Student: The target is protein Atu4866 from Acidovorax: MFETGRWNVTDPTGKHVGVVEGDEYVRDGEHLLYRIDGNELYSAGPEGRLYGFIEGDLVIAPATSALLLRFVQE

The starting antibody Fv, numbered sequentially along each chain, is: VH: QVQLVQSGAEVKKPGASVKVSCKASGYTFTRNTLNWMRQAPGQGLEWMGFIYPRTGAAKYADKFQGRVTFTLDTSISTAYMELSRLRSDDTAVYYCARSNPSAAGLDYWGQGTLVTVSS VL: DVVMTQSPLSLPVTLGQPASISCRSSQSVDPDDGNTYLHWYLQKPGQSPQLLIYKISNRDSGVPDRFSGSGSGTDFTLKISRVEAEDVGVYYCMQAEISTLTFGQGTKLEIK

This is the structural model for those sequences.
């Protein structure tokens, strides 16, 4: 879903977090924040931990169902 | 109203398995993660893991990895917890509980299911 | 792994007196970090646990205002301004992370 185009990533209040464009990474500038893997979102880095489940254009916390992030296509 | 109704008490021998059900009503079953906990007699609450009913994705606490399985029957809004190779120290009340996205915690709990493991 | 430590484990209180329960986490709860939260549950005798206080200080619906929660970092406190008979039970703090939940050992509140 996010393989094409440019997607803004926001927190639940709409505050900008990062961007997805051209690959599986959510970035803030040069900084890798998260990695998309199918229906899952992982923290970036070698110890990448499950951060959330991707449900459509939303990311929710696995244990609590709390909204964590939104994807918004540019 | 939201309700989680669990299956009845079980008595098992060491080495057996038990399967506890948790039937949900009063909300859209696939919207909220379900967590499983247990509580040995006179002891505190212990988190066992969760299952996400929309996808069936589950995570198990390290202590239970390899012995516990969470499953679903979404057609009847029911989750299941199966614990295998039972030992006497698995004697506990087992609870299911629904996540609350707004609180970021657990809001509704089942009534609990006593599982007794004795020789 | 997060370890939650409650103190005291047993709390006998005279009716009408205040009570205070401490919870310490091995990992900080940052209120600005939407990834980690601290909650309190009450398990009355013979009942399932019920949510009491969520996100450190917010009372769940129907919880009397004699209950309050506070704290930051790794140290959290639940207070009851005047204990009533219906307050007996076991109190648990719980830290909710993205994909794990961790309970404290529990504090058994009894009327002496």

Tutor: All structures here, and all verdicts on whether binding rises, falls or holds, are computed rather than measured.

Student: What's VL L101Q likely to do to binding?

Tutor: Likely diminish it sharply. VL L101, in CDR-L3, rests against target A63, and with glutamine there the candidate has no reliably predicted binding arrangement. Alanine's side chain is just a methyl group, so it presumably suits a leucine neighbor better than an amide that needs hydrogen-bond partners.

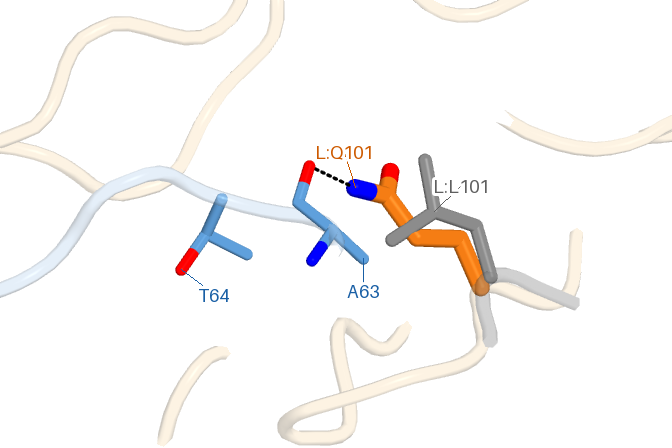
VL L101Q beside target A63 and T64, with the old side chain in gray, the new one in orange and the target's residues in blue. Each close-up shows one of several predicted models, with close polar atoms joined by dashes; some don't hold up in repeat predictions, and the text doesn't count them.

Student: What happens to binding of the target when the binder carries VH S99T?

Tutor: Binding probably deteriorates a great deal. This CDR-H3 serine lies against target T64 and hydrogen-bonds to both the T64 backbone and target S65. Threonine keeps a hydroxyl, yet no dependable complex emerges. Its extra methyl, branching close to the backbone, may be more than the space allows.

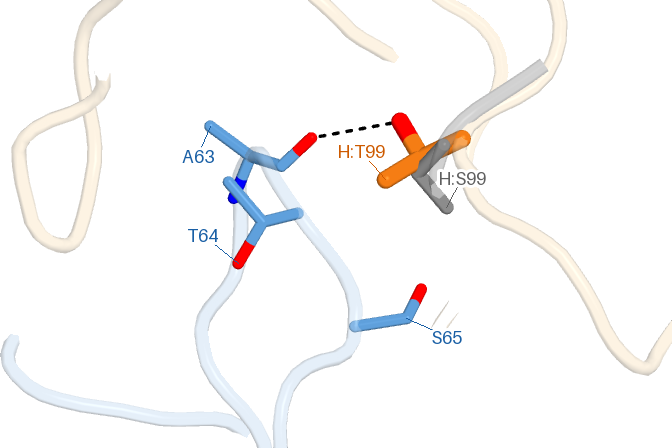
VH S99T with target A63, T64 and S65.

Student: Assuming a candidate with VH P101N and VL I98F were built, would it beat the parent sequence, our best so far, at binding the target?

Tutor: Probably not; it would fall far short. VH P101 in CDR-H3 leans on target S65. VL I98 in CDR-L3 nestles among target Y51, A61, P62 and L68, and its backbone hydrogen-bonds to that of target A63. The candidate cannot be placed on the target with confidence. Asparagine could loosen one loop and phenylalanine could crowd the other, but this pairing cannot separate their effects.

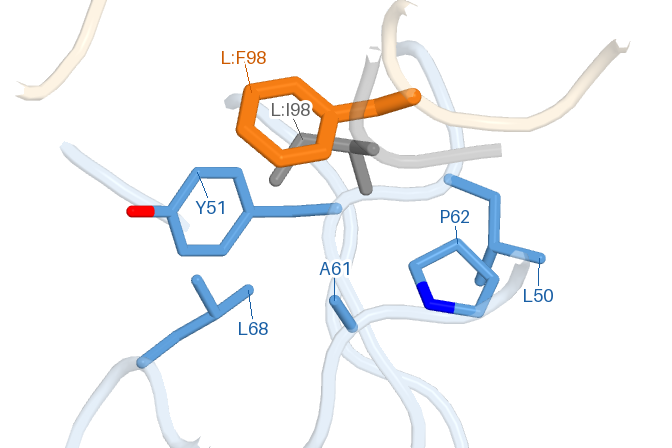
VL I98F with target L50, Y51, A61, P62 and L68.

Student: Is the VH R31D candidate expected to bind the target less well than the parent sequence?

Tutor: No, comparable binding is expected. At this CDR-H1 position, arginine and aspartate alike only graze target S65, which may be why reversing the charge matters so little. Nearby, VH T33 adds a packing contact with target P62, without evident benefit. The replacement is not kept.

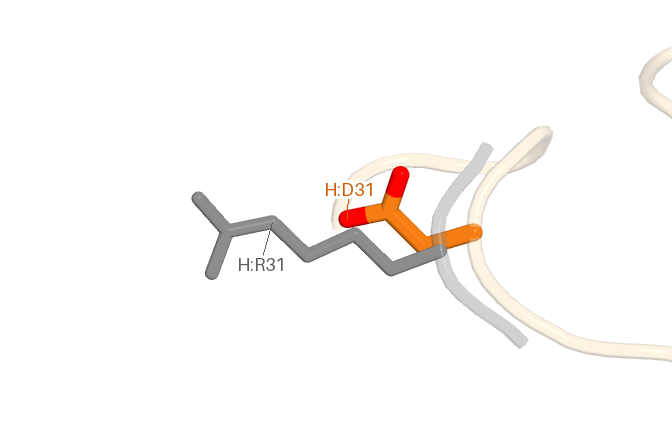
VH R31D, with no target residue near enough to be drawn.

Student: What's VL I98W likely to do to binding?

Tutor: Likely weaken it severely. Isoleucine's fit among target Y51, A61, P62 and L68 gives way to a complex too uncertain to describe. Tryptophan is hydrophobic too, but I infer that its broad, rigid double ring is too large for that cluster.

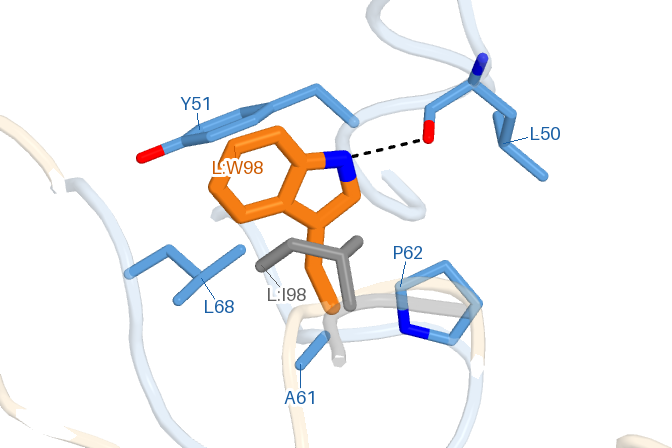
VL I98W with target L50, Y51, A61, P62 and L68.

Student: What happens to binding when the binder carries VH P101F?

Tutor: It probably drops steeply. Proline sits against target S65, whereas the phenylalanine candidate finds no trustworthy placement. Proline is compact and restricts its own backbone, so an aromatic replacement may both add unwanted bulk and change the shape of CDR-H3.

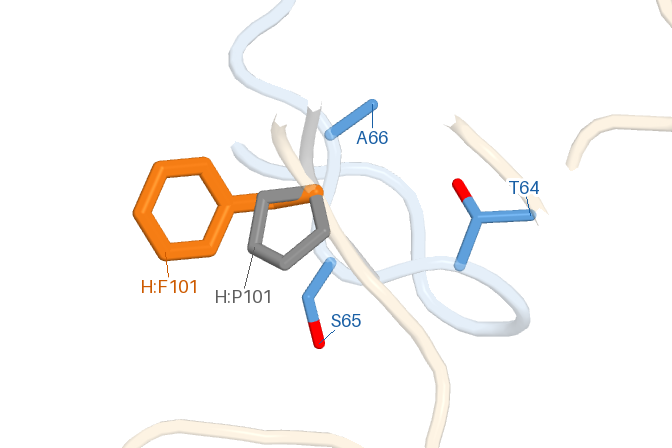
VH P101F overlaid on the earlier design's pose, with target T64, S65 and A66.

Student: If VH P101I were built instead, would it beat the parent sequence?

Tutor: Probably not; it would trail by a wide margin. Again, no credible bound structure takes the place of the one with proline against target S65. Isoleucine is smaller than phenylalanine and still nonpolar, which suggests that the position depends on proline's particular shape or stiffness more than on hydrophobicity.

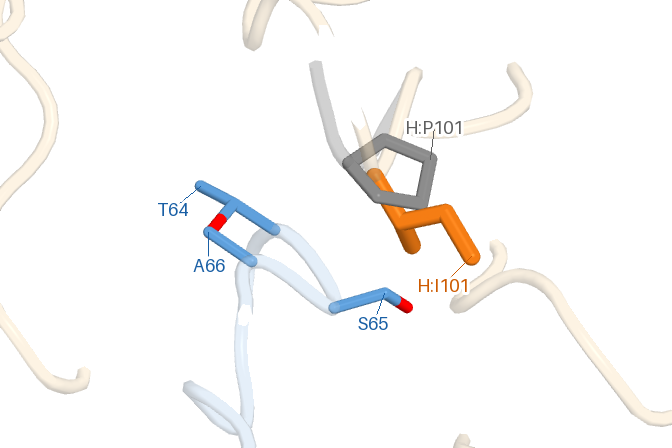
VH P101I overlaid on the earlier design's pose, with target T64, S65 and A66.

Student: Is weaker binding expected from VL G34P?

Tutor: No; better binding is predicted, and this candidate becomes the parent sequence. In CDR-L1, glycine and proline both merely brush target L68. The contacts shift over in CDR-H3: VH S99 gains a hydrogen bond to the backbone of target A63 and loses the one to target S65, while VH A104 settles against target T64. Proline may steady a loop that glycine leaves flexible, though its own contacts don't explain the gain.

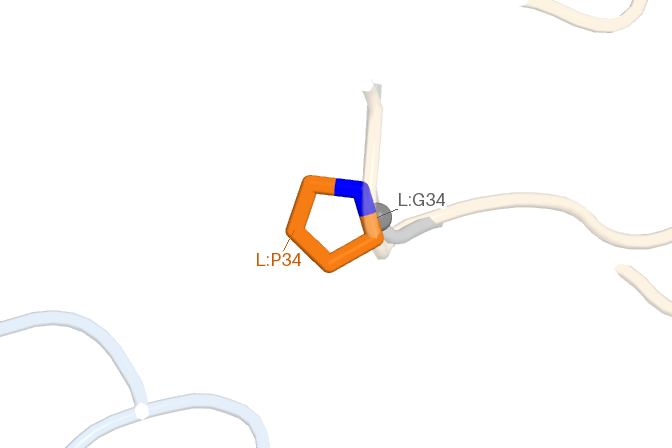
VL G34P, with no target residue near enough to be drawn.

Student: What's VL L101K likely to do to binding?

Tutor: Likely reduce it greatly. Leucine covers target A63, and with lysine the binder's position becomes uncertain. Burying a charge beside a methyl group is generally costly. Since neutral glutamine also fares badly, the common problem seems to be a polar group in a nonpolar spot.

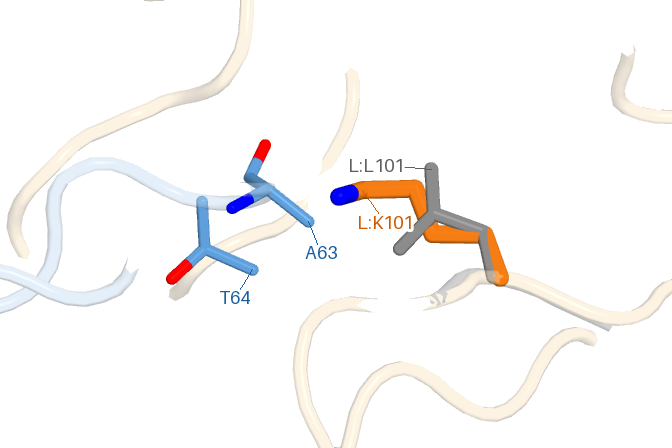
VL L101K overlaid on the earlier design's pose, with target A63 and T64.

Student: What happens to binding with VH S99N?

Tutor: It probably deteriorates badly. In the parent sequence, this serine hydrogen-bonds to the backbone of target A63 and touches target T64. Asparagine can form hydrogen bonds too, but it yields no convincing complex. Like threonine, it is larger than serine, which points to a size limit.

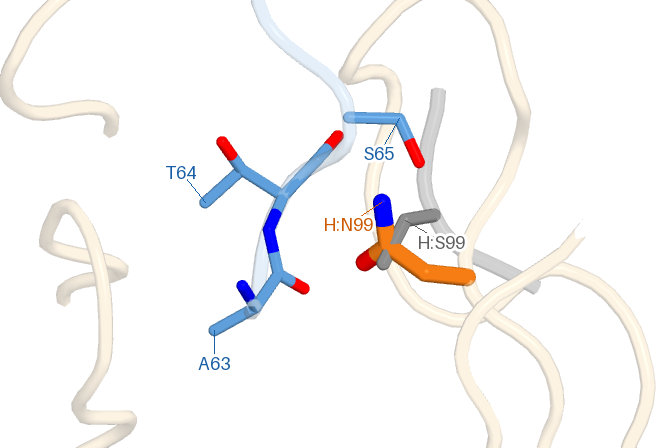
VH S99N with target A63, T64 and S65.

Student: Assuming a candidate with VH R31S and VL S99L were built, would it beat the parent sequence?

Tutor: Most likely, yes, and both replacements carry forward. VH S31 skims target S65, just as the arginine does. In CDR-L3, serine at VL 99 contacts only target P62, while leucine reaches target L50 as well. Elsewhere, VL P34 comes to rest on target P12, and VH A104 eases away from target T64. A wider hydrophobic contact through the leucine is a plausible explanation, but neither replacement is assessed alone, so the credit belongs to the pair.

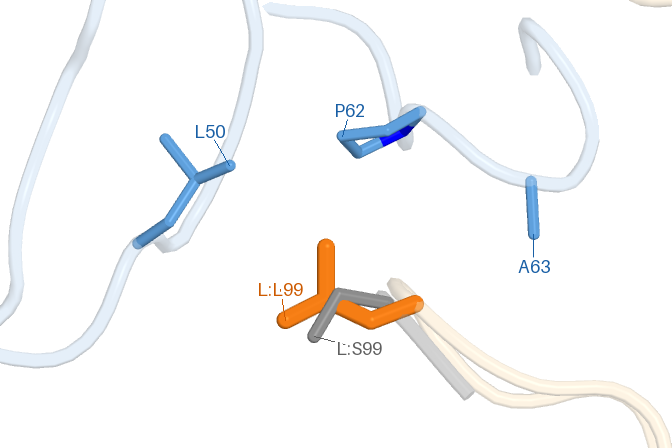
VL S99L with target L50, P62 and A63.

Student: Is the VH S99E candidate expected to bind less well than this new parent sequence?

Tutor: Yes, much weaker binding is predicted. Serine fits beside target A63 and T64, while glutamate leaves the binder without a well-defined placement. It presumably brings too much length, along with a charge that would be hard to satisfy in close quarters.

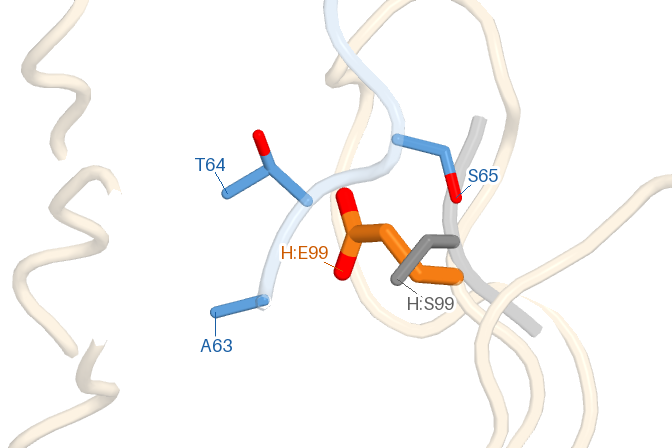
VH S99E with target A63, T64 and S65.

Student: What's VL I98V likely to do to binding?

Tutor: Likely diminish it. Valine still meets target Y51, A61, P62 and L68 and keeps the backbone hydrogen bond with target A63, so no lost partner explains the decline. With one carbon fewer, it may fill the space less snugly. Taken with tryptophan, this suggests that too small a side chain costs something here and too large a one costs much more.

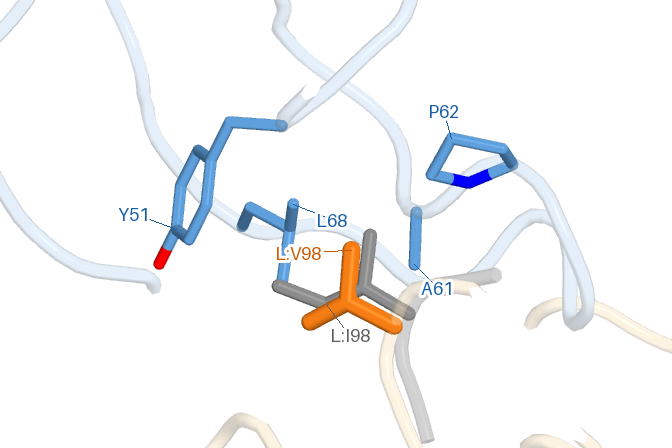
VL I98V with target Y51, A61, P62 and L68.

Student: What happens to binding when the binder carries VH T33L?

Tutor: It probably suffers heavily. This CDR-H1 threonine hydrogen-bonds to the backbone of target P62, lies against target A63, and bonds to target S65 through both its side chain and its backbone. With leucine, no reliable complex is predicted. Leucine is bulkier and lacks the hydroxyl, so it likely disrupts this small polar network.

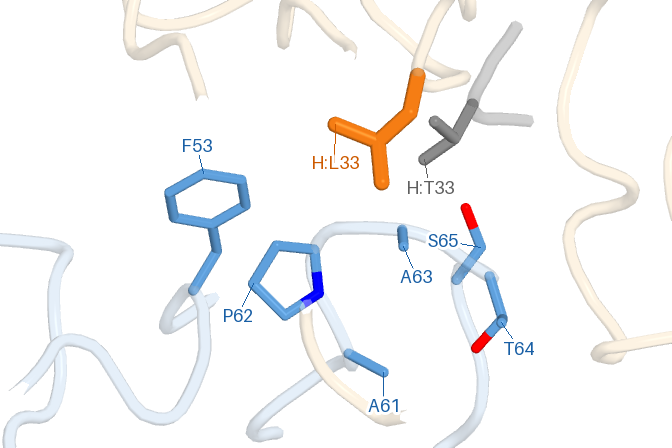
VH T33L with target F53 and the loop from A61 to S65.

Student: If a candidate with VH N35P and VH Y52V were built, would it outdo the parent sequence?

Tutor: Probably not; it would fall short. VH N35 in CDR-H1 hydrogen-bonds to the backbone of target A63, whereas proline makes no lasting contact. VH Y52 in CDR-H2 spreads over target F53, E55 and I60 and hydrogen-bonds to E55, whereas valine only just reaches target P62.

VH F50 and VH A57 also lose hold of target F53, and VL P34 leaves target P12. New contacts of VH A104 with target T64 and VL L99 with target F53 apparently do not compensate. Lost hydrogen bonds and lost aromatic packing could both matter, and neither replacement can be singled out.

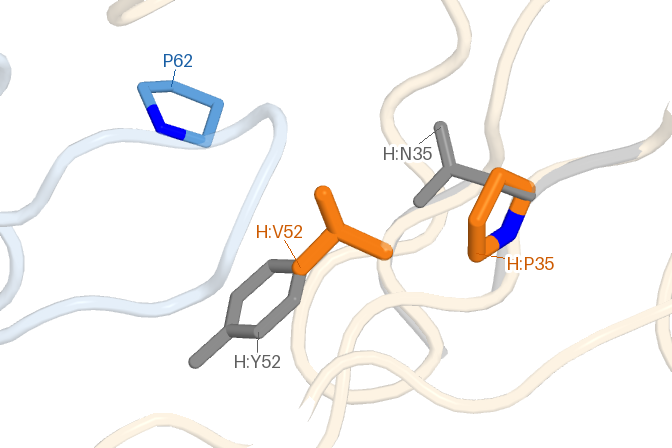
VH Y52V and VH N35P with target P62, the old binder overlaid on the new pose.

Student: Would VH S99A be expected to bind less well than the parent sequence?

Tutor: No; stronger binding is predicted, and the replacement joins the parent sequence. Alanine stays against target T64 while giving up serine's hydrogen bond to the backbone of target A63. A hydroxyl must shed water to enter an interface, and here its bond may not repay that cost. Threonine, asparagine and glutamate are all larger and all fare far worse, so smallness appears to count for more than hydrogen bonding.

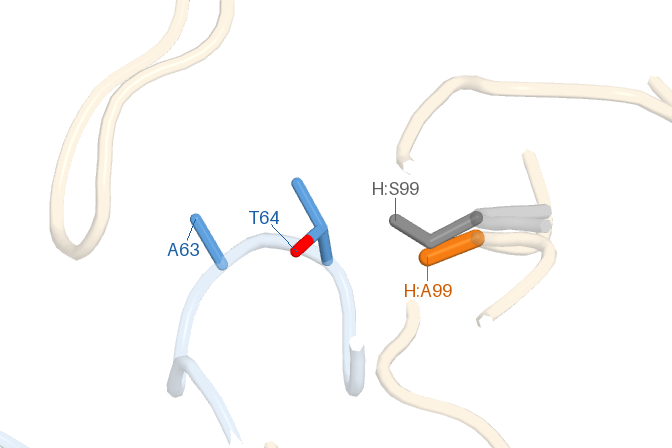
VH S99A with target A63 and T64.

Student: What's VH A104H likely to do to binding?

Tutor: Likely diminish it greatly. This CDR-H3 alanine makes only glancing contact with target T64 and A66. Histidine holds no consistent contact with the target, and VL P34 loses its packing against target P12. Those changes seem small for so large a drop; perhaps the ring disturbs how the loops sit together.

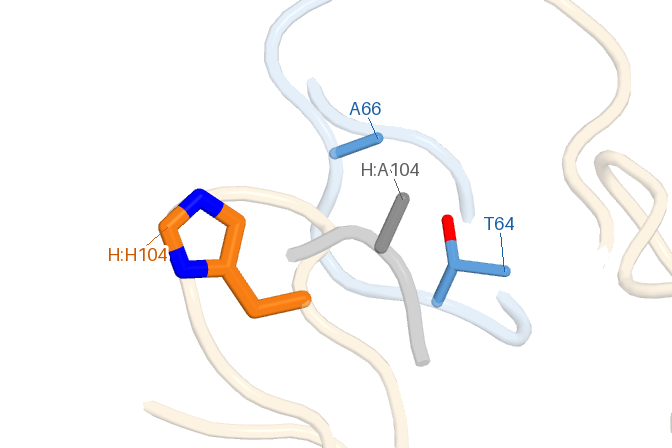
VH A104H with target T64 and A66.

Student: Which candidate ranks highest overall?

Tutor: The one combining VH R31S, VH S99A, VL G34P and VL S99L. It is predicted to bind far better than the starting design, with a confidently modelled interface. Its sequence is: VH: QVQLVQSGAEVKKPGASVKVSCKASGYTFTSNTLNWMRQAPGQGLEWMGFIYPRTGAAKYADKFQGRVTFTLDTSISTAYMELSRLRSDDTAVYYCARANPSAAGLDYWGQGTLVTVSS VL: DVVMTQSPLSLPVTLGQPASISCRSSQSVDPDDPNTYLHWYLQKPGQSPQLLIYKISNRDSGVPDRFSGSGSGTDFTLKISRVEAEDVGVYYCMQAEILTLTFGQGTKLEIK

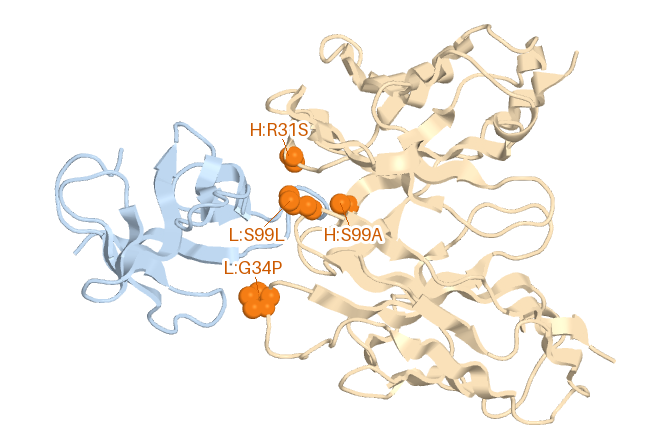
The whole final complex, with the target in pale blue, the binder in pale orange and the side chains that differ from the start as orange spheres.

Student: So what does this target want from a binder?

Tutor: The predictions favor a close fit around the target loop from A61 to S65. Short polar side chains at VH T33 and VH N35 hydrogen-bond to it, as does the backbone of VL I98. Facing target T64 and S65, they favor compact residues in CDR-H3: alanine at VH 99, proline at VH 101 and alanine at VH 104.

In CDR-L3 they favor medium-sized aliphatic side chains: VL I98 against target Y51, A61 and L68, leucine retained at VL 101, and VL L99 against target L50 and P62, though that leucine is supported only together with VH R31S. In CDR-L1, proline is preferred to glycine at VL 34, and VL N35 hydrogen-bonds to target Y51. CDR-H2 completes the modelled interface, with VH F50, Y52 and A57 covering target F53, and VH R54 forming a salt bridge to target E55.

The predictions argue against larger side chains at those CDR-H3 positions, polar ones at VL 101, an aromatic or shortened one at VL 98, leucine in place of VH T33, and losing VH N35 and Y52 together. Around this target loop, they favor matching the available space before adding hydrogen-bonding groups.